# Designing a minibinder against a Chloroflexota ester cyclase

How does a small helical protein hold on to a surface made mostly of loops? The site on this ester cyclase from Chloroflexota mixes prolines and other nonpolar residues with polar side chains and exposed backbone. A binder must cover the greasy parts without stranding polar groups away from water. All structures and outcomes here come from computer models, and none has been measured in an experiment.

The target sequence, possibly one domain of the enzyme: MSNQQYKTIVRRVNEEAFSADGDLSVIDEFVAADLVDHTAPPHLQHGNASLKELALIWRRAFPDLKVTVHDIVAEDDLVVIAWSGGGTHLGELMGIPPTGKSGWMSGITFNRMQDGRIVERWGNNDQVGLFIQLGLMPAPAAG

The starting binder, 92 residues long: GRGNAYSFLLPLFKNYFELSGSPFDPDSKREFIELLAKIVEAVNKGEPVDREDYERFRRIADEFLRADPHMRAFYGDILDYFLAYAERYVPR

In silico complex, binder last:
Amino acid sequence: MSNQQYKTIVRRVNEEAFSADGDLSVIDEFVAADLVDHTAPPHLQHGNASLKELALIWRRAFPDLKVTVHDIVAEDDLVVIAWSGGGTHLGELMGIPPTGKSGWMSGITFNRMQDGRIVERWGNNDQVGLFIQLGLMPAPAAG
Amino acid sequence: GRGNAYSFLLPLFKNYFELSGSPFDPDSKREFIELLAKIVEAVNKGEPVDREDYERFRRIADEFLRADPHMRAFYGDILDYFLAYAERYVPR
């Protein structure tokens, strides 16, 4: 499978799963049943069913959620995306009551591919930036 | 400051401890939450944070983050930010 085909798969999975109007079935098609997701909470790190649940948590917290992949590179079995996503915080997020505020988060996610499926995910995101925008944490600047 | 900044940490960590397979015993989790609540309340009222409460909380938080790499990955930066903010309310 070509690097361009891998890029297409990874873009589709991330944009469809984590956008409120996206097709969640892409996870069944393109994410391995034995997925390891190092970026997820411990109880959601294993299996494509866990990734689907994680997507639903974010969609419910942000009913207008939209994720956009801005940059994508592939080499061998790795596909790396730079993305941003966000919306309006209108539902519970990991115990946090809705704030009613809007926010966006950026991130970089590594995806390991095997047989046309994502088998492993890891990366980082700017969760502090999101929480500041939601009014949950004060901005770092004084005055 | 005054307000409810960082108040979200209480439901956040209660939810995390309930749902995760964290390695921490119930007494340690309870103490973490109790100290967190005291410090958040003091900070939000603009009142002094008790030095012994702050240092005890900091030690527990450091132990949790060392023992649970996932907690470090997801919530380490948020806790570090909070500890730095709360330290400003600890008398010199």

Three parts of the binder meet the target. Its N-terminal loop lies along target Leu136 to Pro138. Helix 1 runs past target Met94 to Ile96 and on to Pro42 and His43. Helix 4 stretches from the target loop around Pro41, across Gln127 and Phe131, to Pro138.

Each design makes one or more swaps in the running best, initially the starting binder, and is compared with it. Swaps always refer to binder positions.

## Y6Q + Y81E + Y85D

Together, Y6Q + Y81E + Y85D are predicted to diminish binding sharply, and the starting binder stays. The three tyrosines lie against target Val128, Met137 and Pro138; without them, the model cannot place the binder reliably. Trading rings for polar or charged groups probably suits this nonpolar stretch poorly, though no single swap can be blamed.

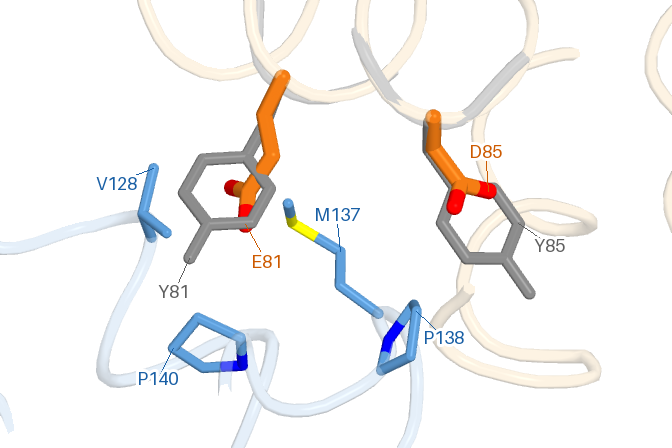
Y81E and Y85D overlaid on the earlier pose near target Val128, Met137 and Pro138, with old side chains gray, new ones orange and target residues blue. Throughout, dashed lines are the polar contacts of just the one model drawn; the text follows the consensus of the predictions, so the two can differ.

## A5F

A5F is predicted to boost binding and becomes the running best. In the binder's loop, Ala5 only grazes target Leu136 and Pro138, whereas Phe5 rests on Gly135, Met137 and Pro138. Binder Pro11 also settles against target Gly95. The ring likely buries surface that a methyl group cannot reach.

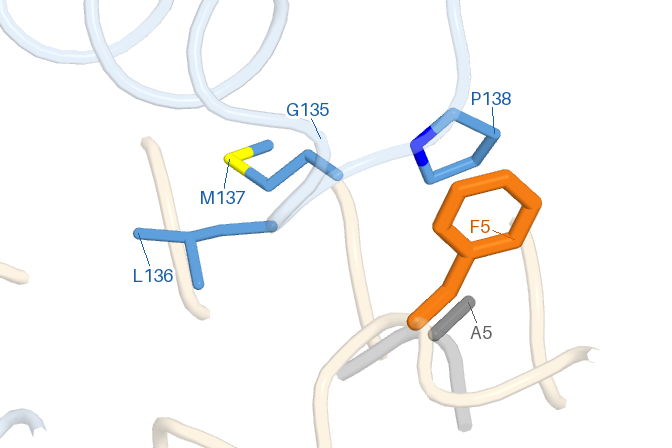
A5F beside target Gly135, Leu136, Met137 and Pro138.

## Y6R

With Y6R, binding is predicted to diminish, so Tyr6 stays. That loop residue makes a backbone-to-backbone hydrogen bond with target Leu136 and leans on Met137 and Pro138. Arg6 keeps no lasting contact, and a new bond from binder Asn4 to the backbone of target Gly135 does not compensate. Arginine has the same backbone groups, so the ring probably helps hold them in position.

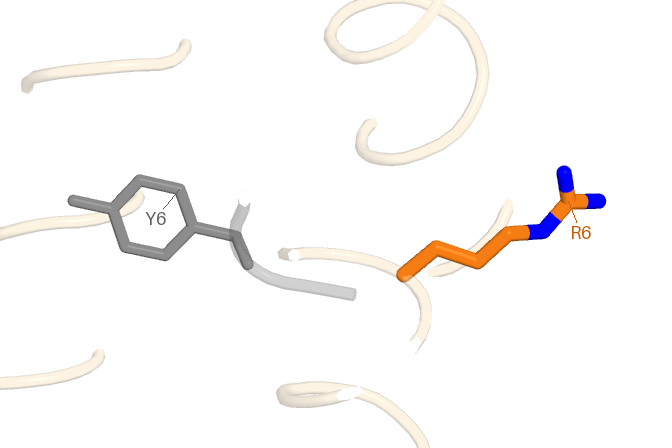
Y6R, with the old binder overlaid on the new pose.

## N15Y

The helix 1 swap N15Y is predicted to boost binding and is carried forward. Both side chains lie against target Met94 and Gly95, so no new partner explains the gain. Glycine leaves its backbone exposed, and a flat ring may cover it and the adjacent methionine better than a small amide does.

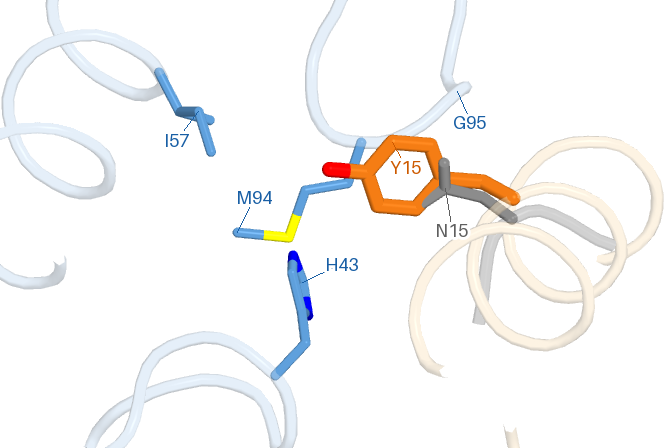
N15Y with target His43, Met94 and Gly95.

## R2S + P11S + H70Q + F74M

The model predicts that R2S + P11S + H70Q + F74M diminish binding, and the running best stands. Position 2 makes no steady contact either way, and Gln70 preserves histidine's hydrogen bond to target Gln45. Ser11 only brushes target Gly95, where proline sat snugly. Met74 keeps target Pro41 but gives up Ala40 and Met94. Thinner packing may be responsible, but the four effects cannot be separated.

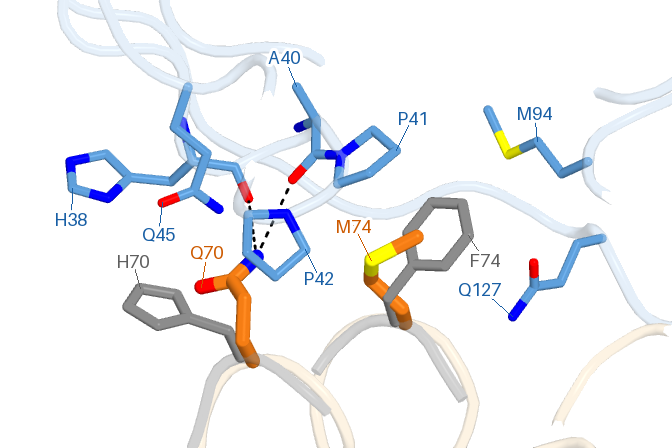
F74M and H70Q near target Ala40, Pro41, Pro42, Gln45 and Met94.

## I78Q

I78Q, in helix 4, is predicted to diminish binding and is dropped. Like isoleucine, Gln78 touches target Phe131, and it adds a hydrogen bond to Gln127. However, the backbone of binder Phe74 loses its own bond to Gln127. The new bond apparently replaces an existing one, while putting an amide against a nonpolar ring.

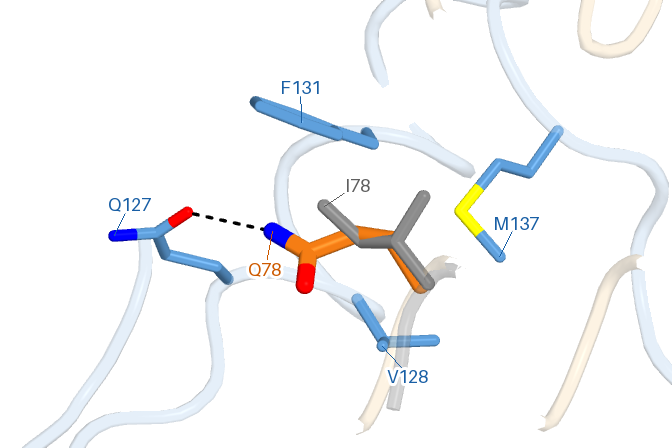
I78Q beside target Gln127, Val128 and Phe131.

## Y6F + L19H + H70D

A boost in binding is predicted for Y6F + L19H + H70D, making this the running best. Phe6 retains all of tyrosine's contacts, so these do not need the hydroxyl. His19 reaches target His43, which Leu19 no longer touches steadily at this stage. Asp70 stays against target Pro42 and Gln45, without histidine's hydrogen bond. Elsewhere, binder Tyr81 gains target Ile132 and a bond to the Pro138 backbone. The credit belongs to the set.

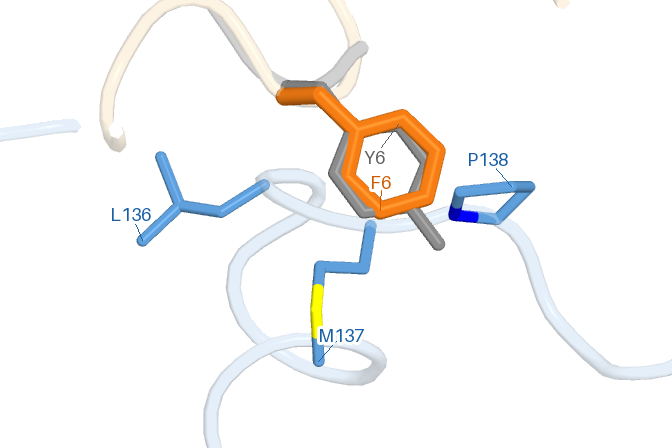
Y6F beside target Leu136, Met137 and Pro138.

## F8R + F74E + R88I

F8R + F74E + R88I are predicted to diminish binding greatly, and none is kept. Phe8, in helix 1, nestles among target Ile96, Phe131, Leu136 and Met137; Arg8 loses Phe131 and Met137 and reaches toward Pro97 and Thr99. Glu74 retains only target Pro41 and loses the backbone bond to Gln127. Position 88 has little contact either way. Charges on two nonpolar patches are the likely cost, since they give up water and find no countercharge.

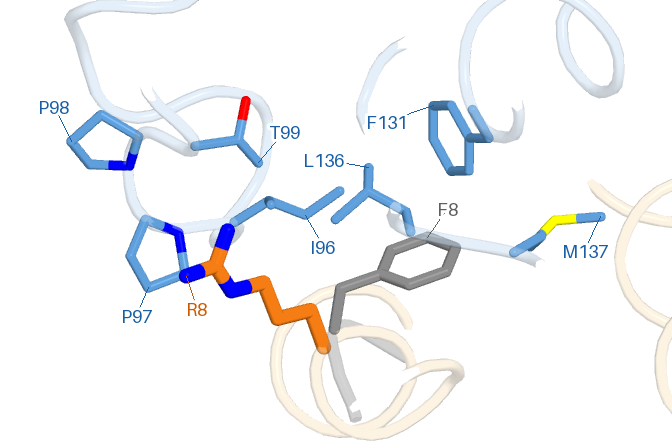
F8R among target Ile96, Pro97, Thr99, Phe131, Leu136 and Met137.

## N4K + A67L + F74M + I78S

Combining N4K + A67L + F74M + I78S is predicted to boost binding, and all four join the running best. Positions 4 and 67 have no stable target contact before or after. Met74 touches less than phenylalanine did but keeps target Pro41 and its backbone bond to Gln127. Ser78 leaves target Phe131 and also bonds to Gln127, so here, unlike with Gln78, the two bonds coexist. Binder Tyr75 now meets Gln127 too, and Asp70 bonds to target Gln45.

Serine's small size may permit this arrangement, though no design isolates it. F74M has now appeared in both a loss and a gain, a reminder that a group's outcome is not a verdict on each member.

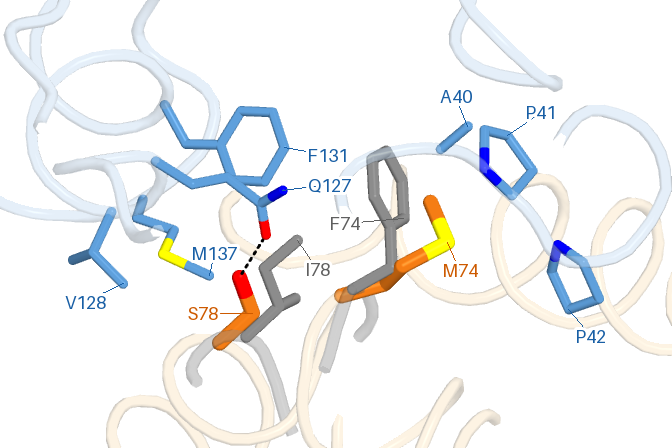
F74M and I78S near target Pro41, Gln127 and Phe131.

## F5H + F8P + P11S + Y15N

For F5H + F8P + P11S + Y15N, predicted binding diminishes steeply, and the design is set aside. No dependable pose emerges. The swaps replace the binder rings covering target Met94 to Ile96 and Gly135 to Pro138, undoing two earlier gains. Proline, which lacks a backbone NH, may also disturb helix 1.

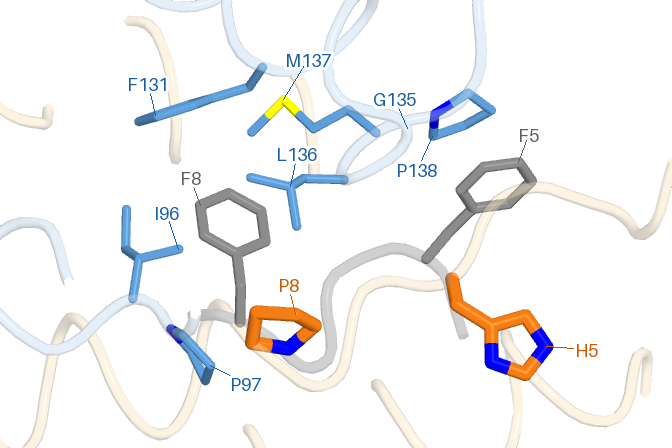
F8P and F5H overlaid on the earlier pose near target Ile96, Phe131, Met137 and Pro138.

## D77R

D77R leaves predicted binding about the same, and Asp77 is retained. This helix 4 aspartate skims target Asn124 and Val128, and arginine skims only Val128. Even a charge reversal seems to matter little at the rim, where the side chain can presumably stay in water.

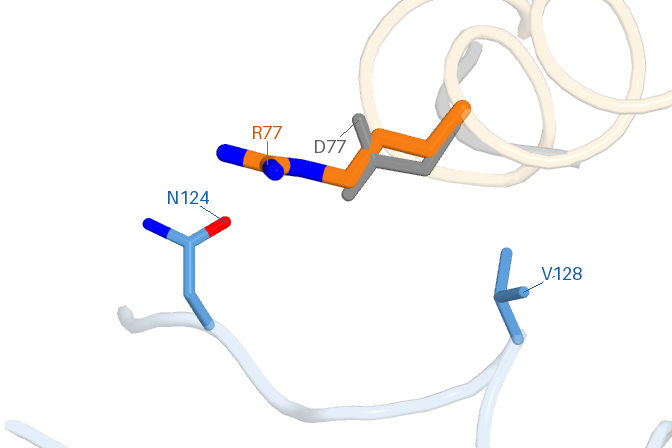
D77R near target Asn124 and Val128.

## F8H + Y75W + Y81F

The set F8H + Y75W + Y81F is predicted to diminish binding and is not adopted. His8 keeps phenylalanine's neighbours but is more polar. Trp75 adds target Met94 and Phe131 to its contact with Gln127. Phe81, lacking a hydroxyl, loses the bond to the target Pro138 backbone, along with the Ile132 contact. The extra packing at 75 may not repay poorer chemistry at 8 or 81.

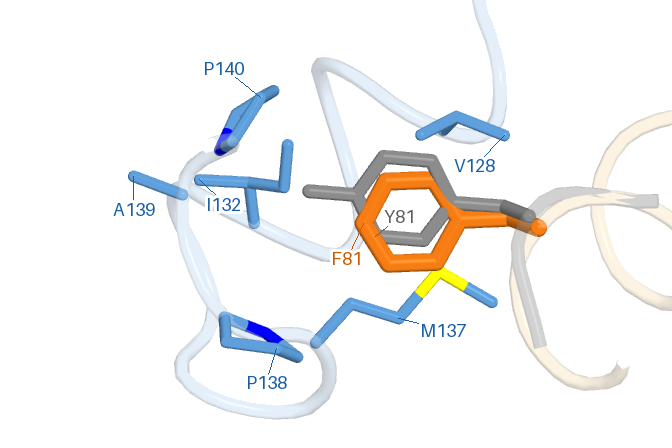
Y81F beside target Val128, Ile132, Met137 and Pro138.

## F8N + S20T + Y75E

Binding is predicted to diminish heavily with F8N + S20T + Y75E, so the running best holds. Asn8 still touches target Ile96 and Leu136 but loses Phe131 and Met137. Thr20 sits on target Pro42 as serine does, and Glu75 exchanges packing on target Gln127 for a hydrogen bond. An underfilled nonpolar patch at position 8 is a plausible cause, though unproven.

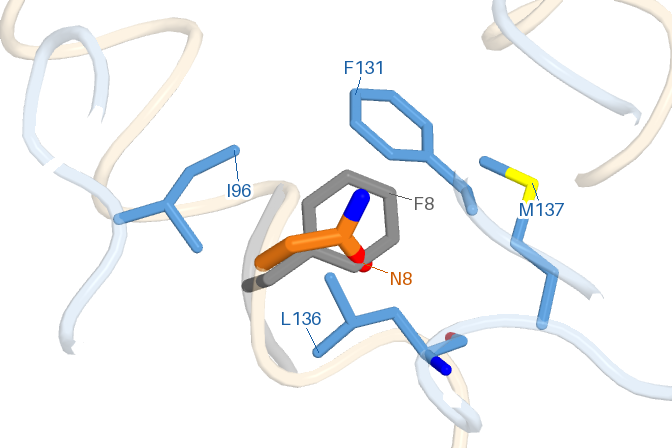
F8N among target Ile96, Phe131, Leu136 and Met137.

## H19S

H19S makes little difference to predicted binding, and His19 stays. Serine touches target His43 just as histidine does, suggesting that this helix 1 contact does not need a ring.

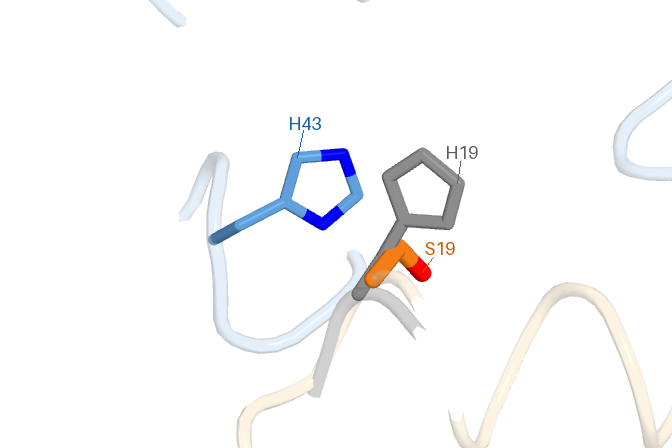
H19S beside target His43.

## Y85E

On its own, Y85E is predicted to diminish binding severely and is discarded. Tyr85, in helix 4, rests on target Pro138. Glu85 has no persistent contact, and the binder adopts a different pose. Aromatic faces stack well on proline rings, which a carboxylate cannot imitate, so this pairing probably anchors the binder's orientation.

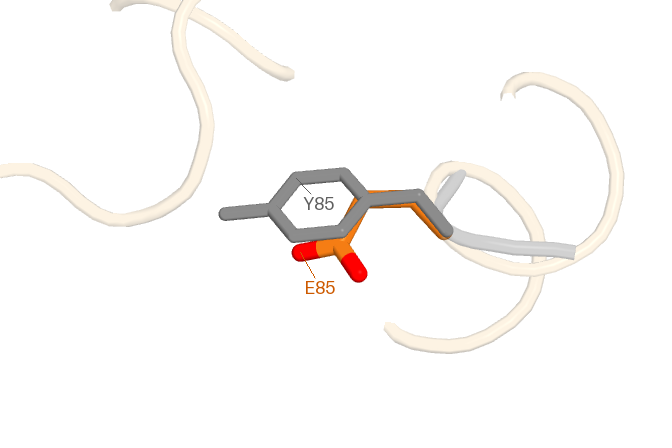
Y85E, with the old binder overlaid on the new pose.

## H19R

With H19R, predicted binding is essentially unchanged, as is the running best. Arg19 also lies against target His43. Histidine, serine and arginine differ widely in size and charge, so the position appears tolerant.

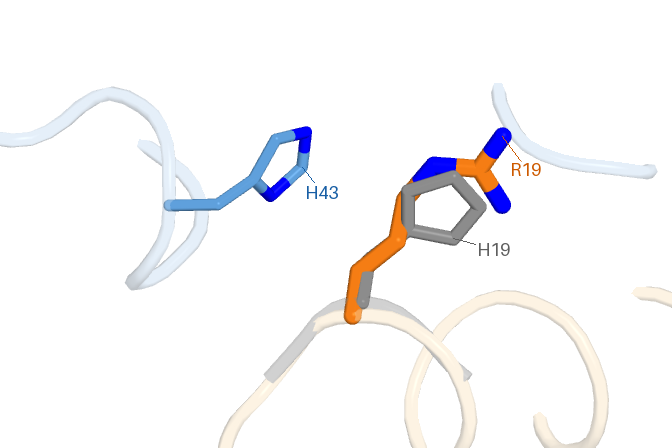
H19R beside target His43.

## F6W + H19N + D70L

F6W + H19N + D70L bring a large predicted drop in binding and go no further. Trp6 preserves phenylalanine's contacts, and Asn19 adds a backbone hydrogen bond to target His43. Leu70 stays on target Pro42 but cannot bond to Gln45. Binder Met74 and Ser78 also both lose their bonds to target Gln127. A disrupted polar network along helix 4 may explain the drop, whichever swap triggers it.

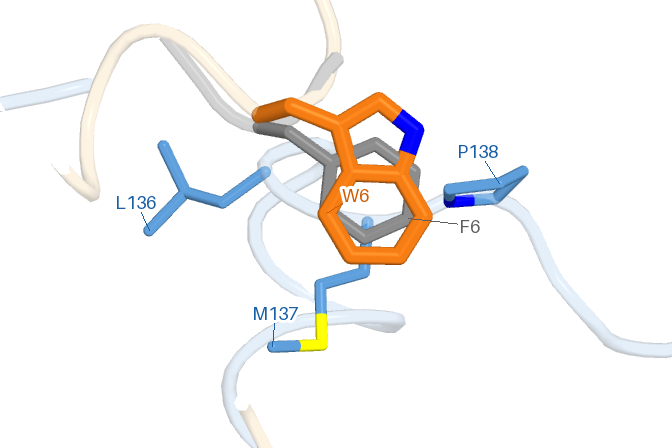
F6W beside target Leu136, Met137 and Pro138.

## P11F + L12K + Y15M

The swaps P11F + L12K + Y15M are predicted to diminish binding drastically and are left behind. The model finds no trustworthy placement. In the running best, Pro11 hardly meets the target, while Leu12 covers target Ile96 and Tyr15 covers Met94 and Gly95. A charge beside Ile96 and the loss of the ring could both spoil this face of helix 1.

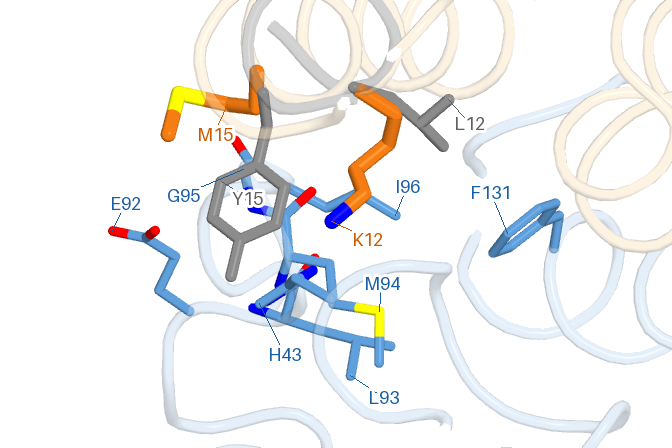
Y15M and L12K overlaid on the earlier pose near target Met94, Gly95 and Ile96.

## F5Y + Y15N + M74F + Y85F

Taken together, F5Y + Y15N + M74F + Y85F are predicted to diminish binding by a wide margin, and the running best remains. Positions 5, 15 and 85 keep their partners, although Y15N reverses an earlier gain. Phe74 spreads over target Thr39 to Pro41 and Met94 but loses the backbone bond to Gln127, and binder Asp70 loses its bond to target Gln45. Broader packing may come at the expense of these polar links.

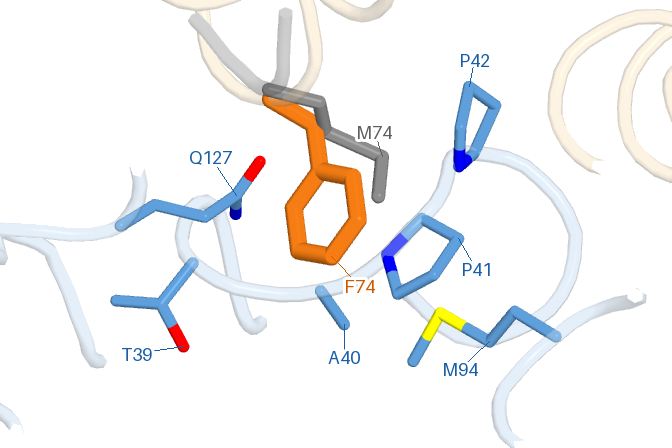
M74F near target Thr39, Ala40, Pro41, Met94 and Gln127.

## The overall best design

The best design comes from N4K + A67L + F74M + I78S, added to A5F, N15Y and Y6F + L19H + H70D. It is predicted to bind far better than the starting binder, and its interface is modelled with confidence.

Its sequence: GRGKFFSFLLPLFKYYFEHSGSPFDPDSKREFIELLAKIVEAVNKGEPVDREDYERFRRIADEFLRLDPDMRAMYGDSLDYFLAYAERYVPR

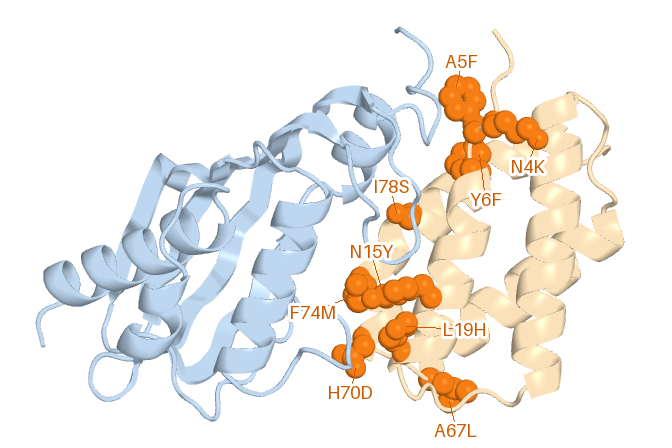
The final complex, with the target pale blue, the binder pale orange and side chains that differ from the start as orange spheres.

## What this target wants from a binder

The predictions favor aromatic cover for the target's nonpolar loops. Binder Phe5, Phe6, Tyr81 and Tyr85 surround target Met137 and Pro138, with Phe6 bonding backbone to backbone with Leu136 and Tyr81 bonding to the Pro138 backbone. Binder Phe8 fills the patch formed by target Ile96, Phe131, Leu136 and Met137, while Leu12 and Tyr15 cover Met94 to Ile96.

Along helix 4, the models favor Asp70 paired with target Gln45, and the Met74 backbone and a small Ser78 sharing target Gln127, although these residues arrived in groups. Binder positions 19 and 77 appear to have room for variation.

The clearest things to avoid are arginine at 6, glutamate at 85 and glutamine at 78, each predicted to diminish binding on its own. Every design that replaces Phe8 also fares worse, though always alongside other swaps. Above all, the predictions favor keeping charge off the nonpolar patches and adding contacts only where the existing hydrogen bonds to Gln127 survive.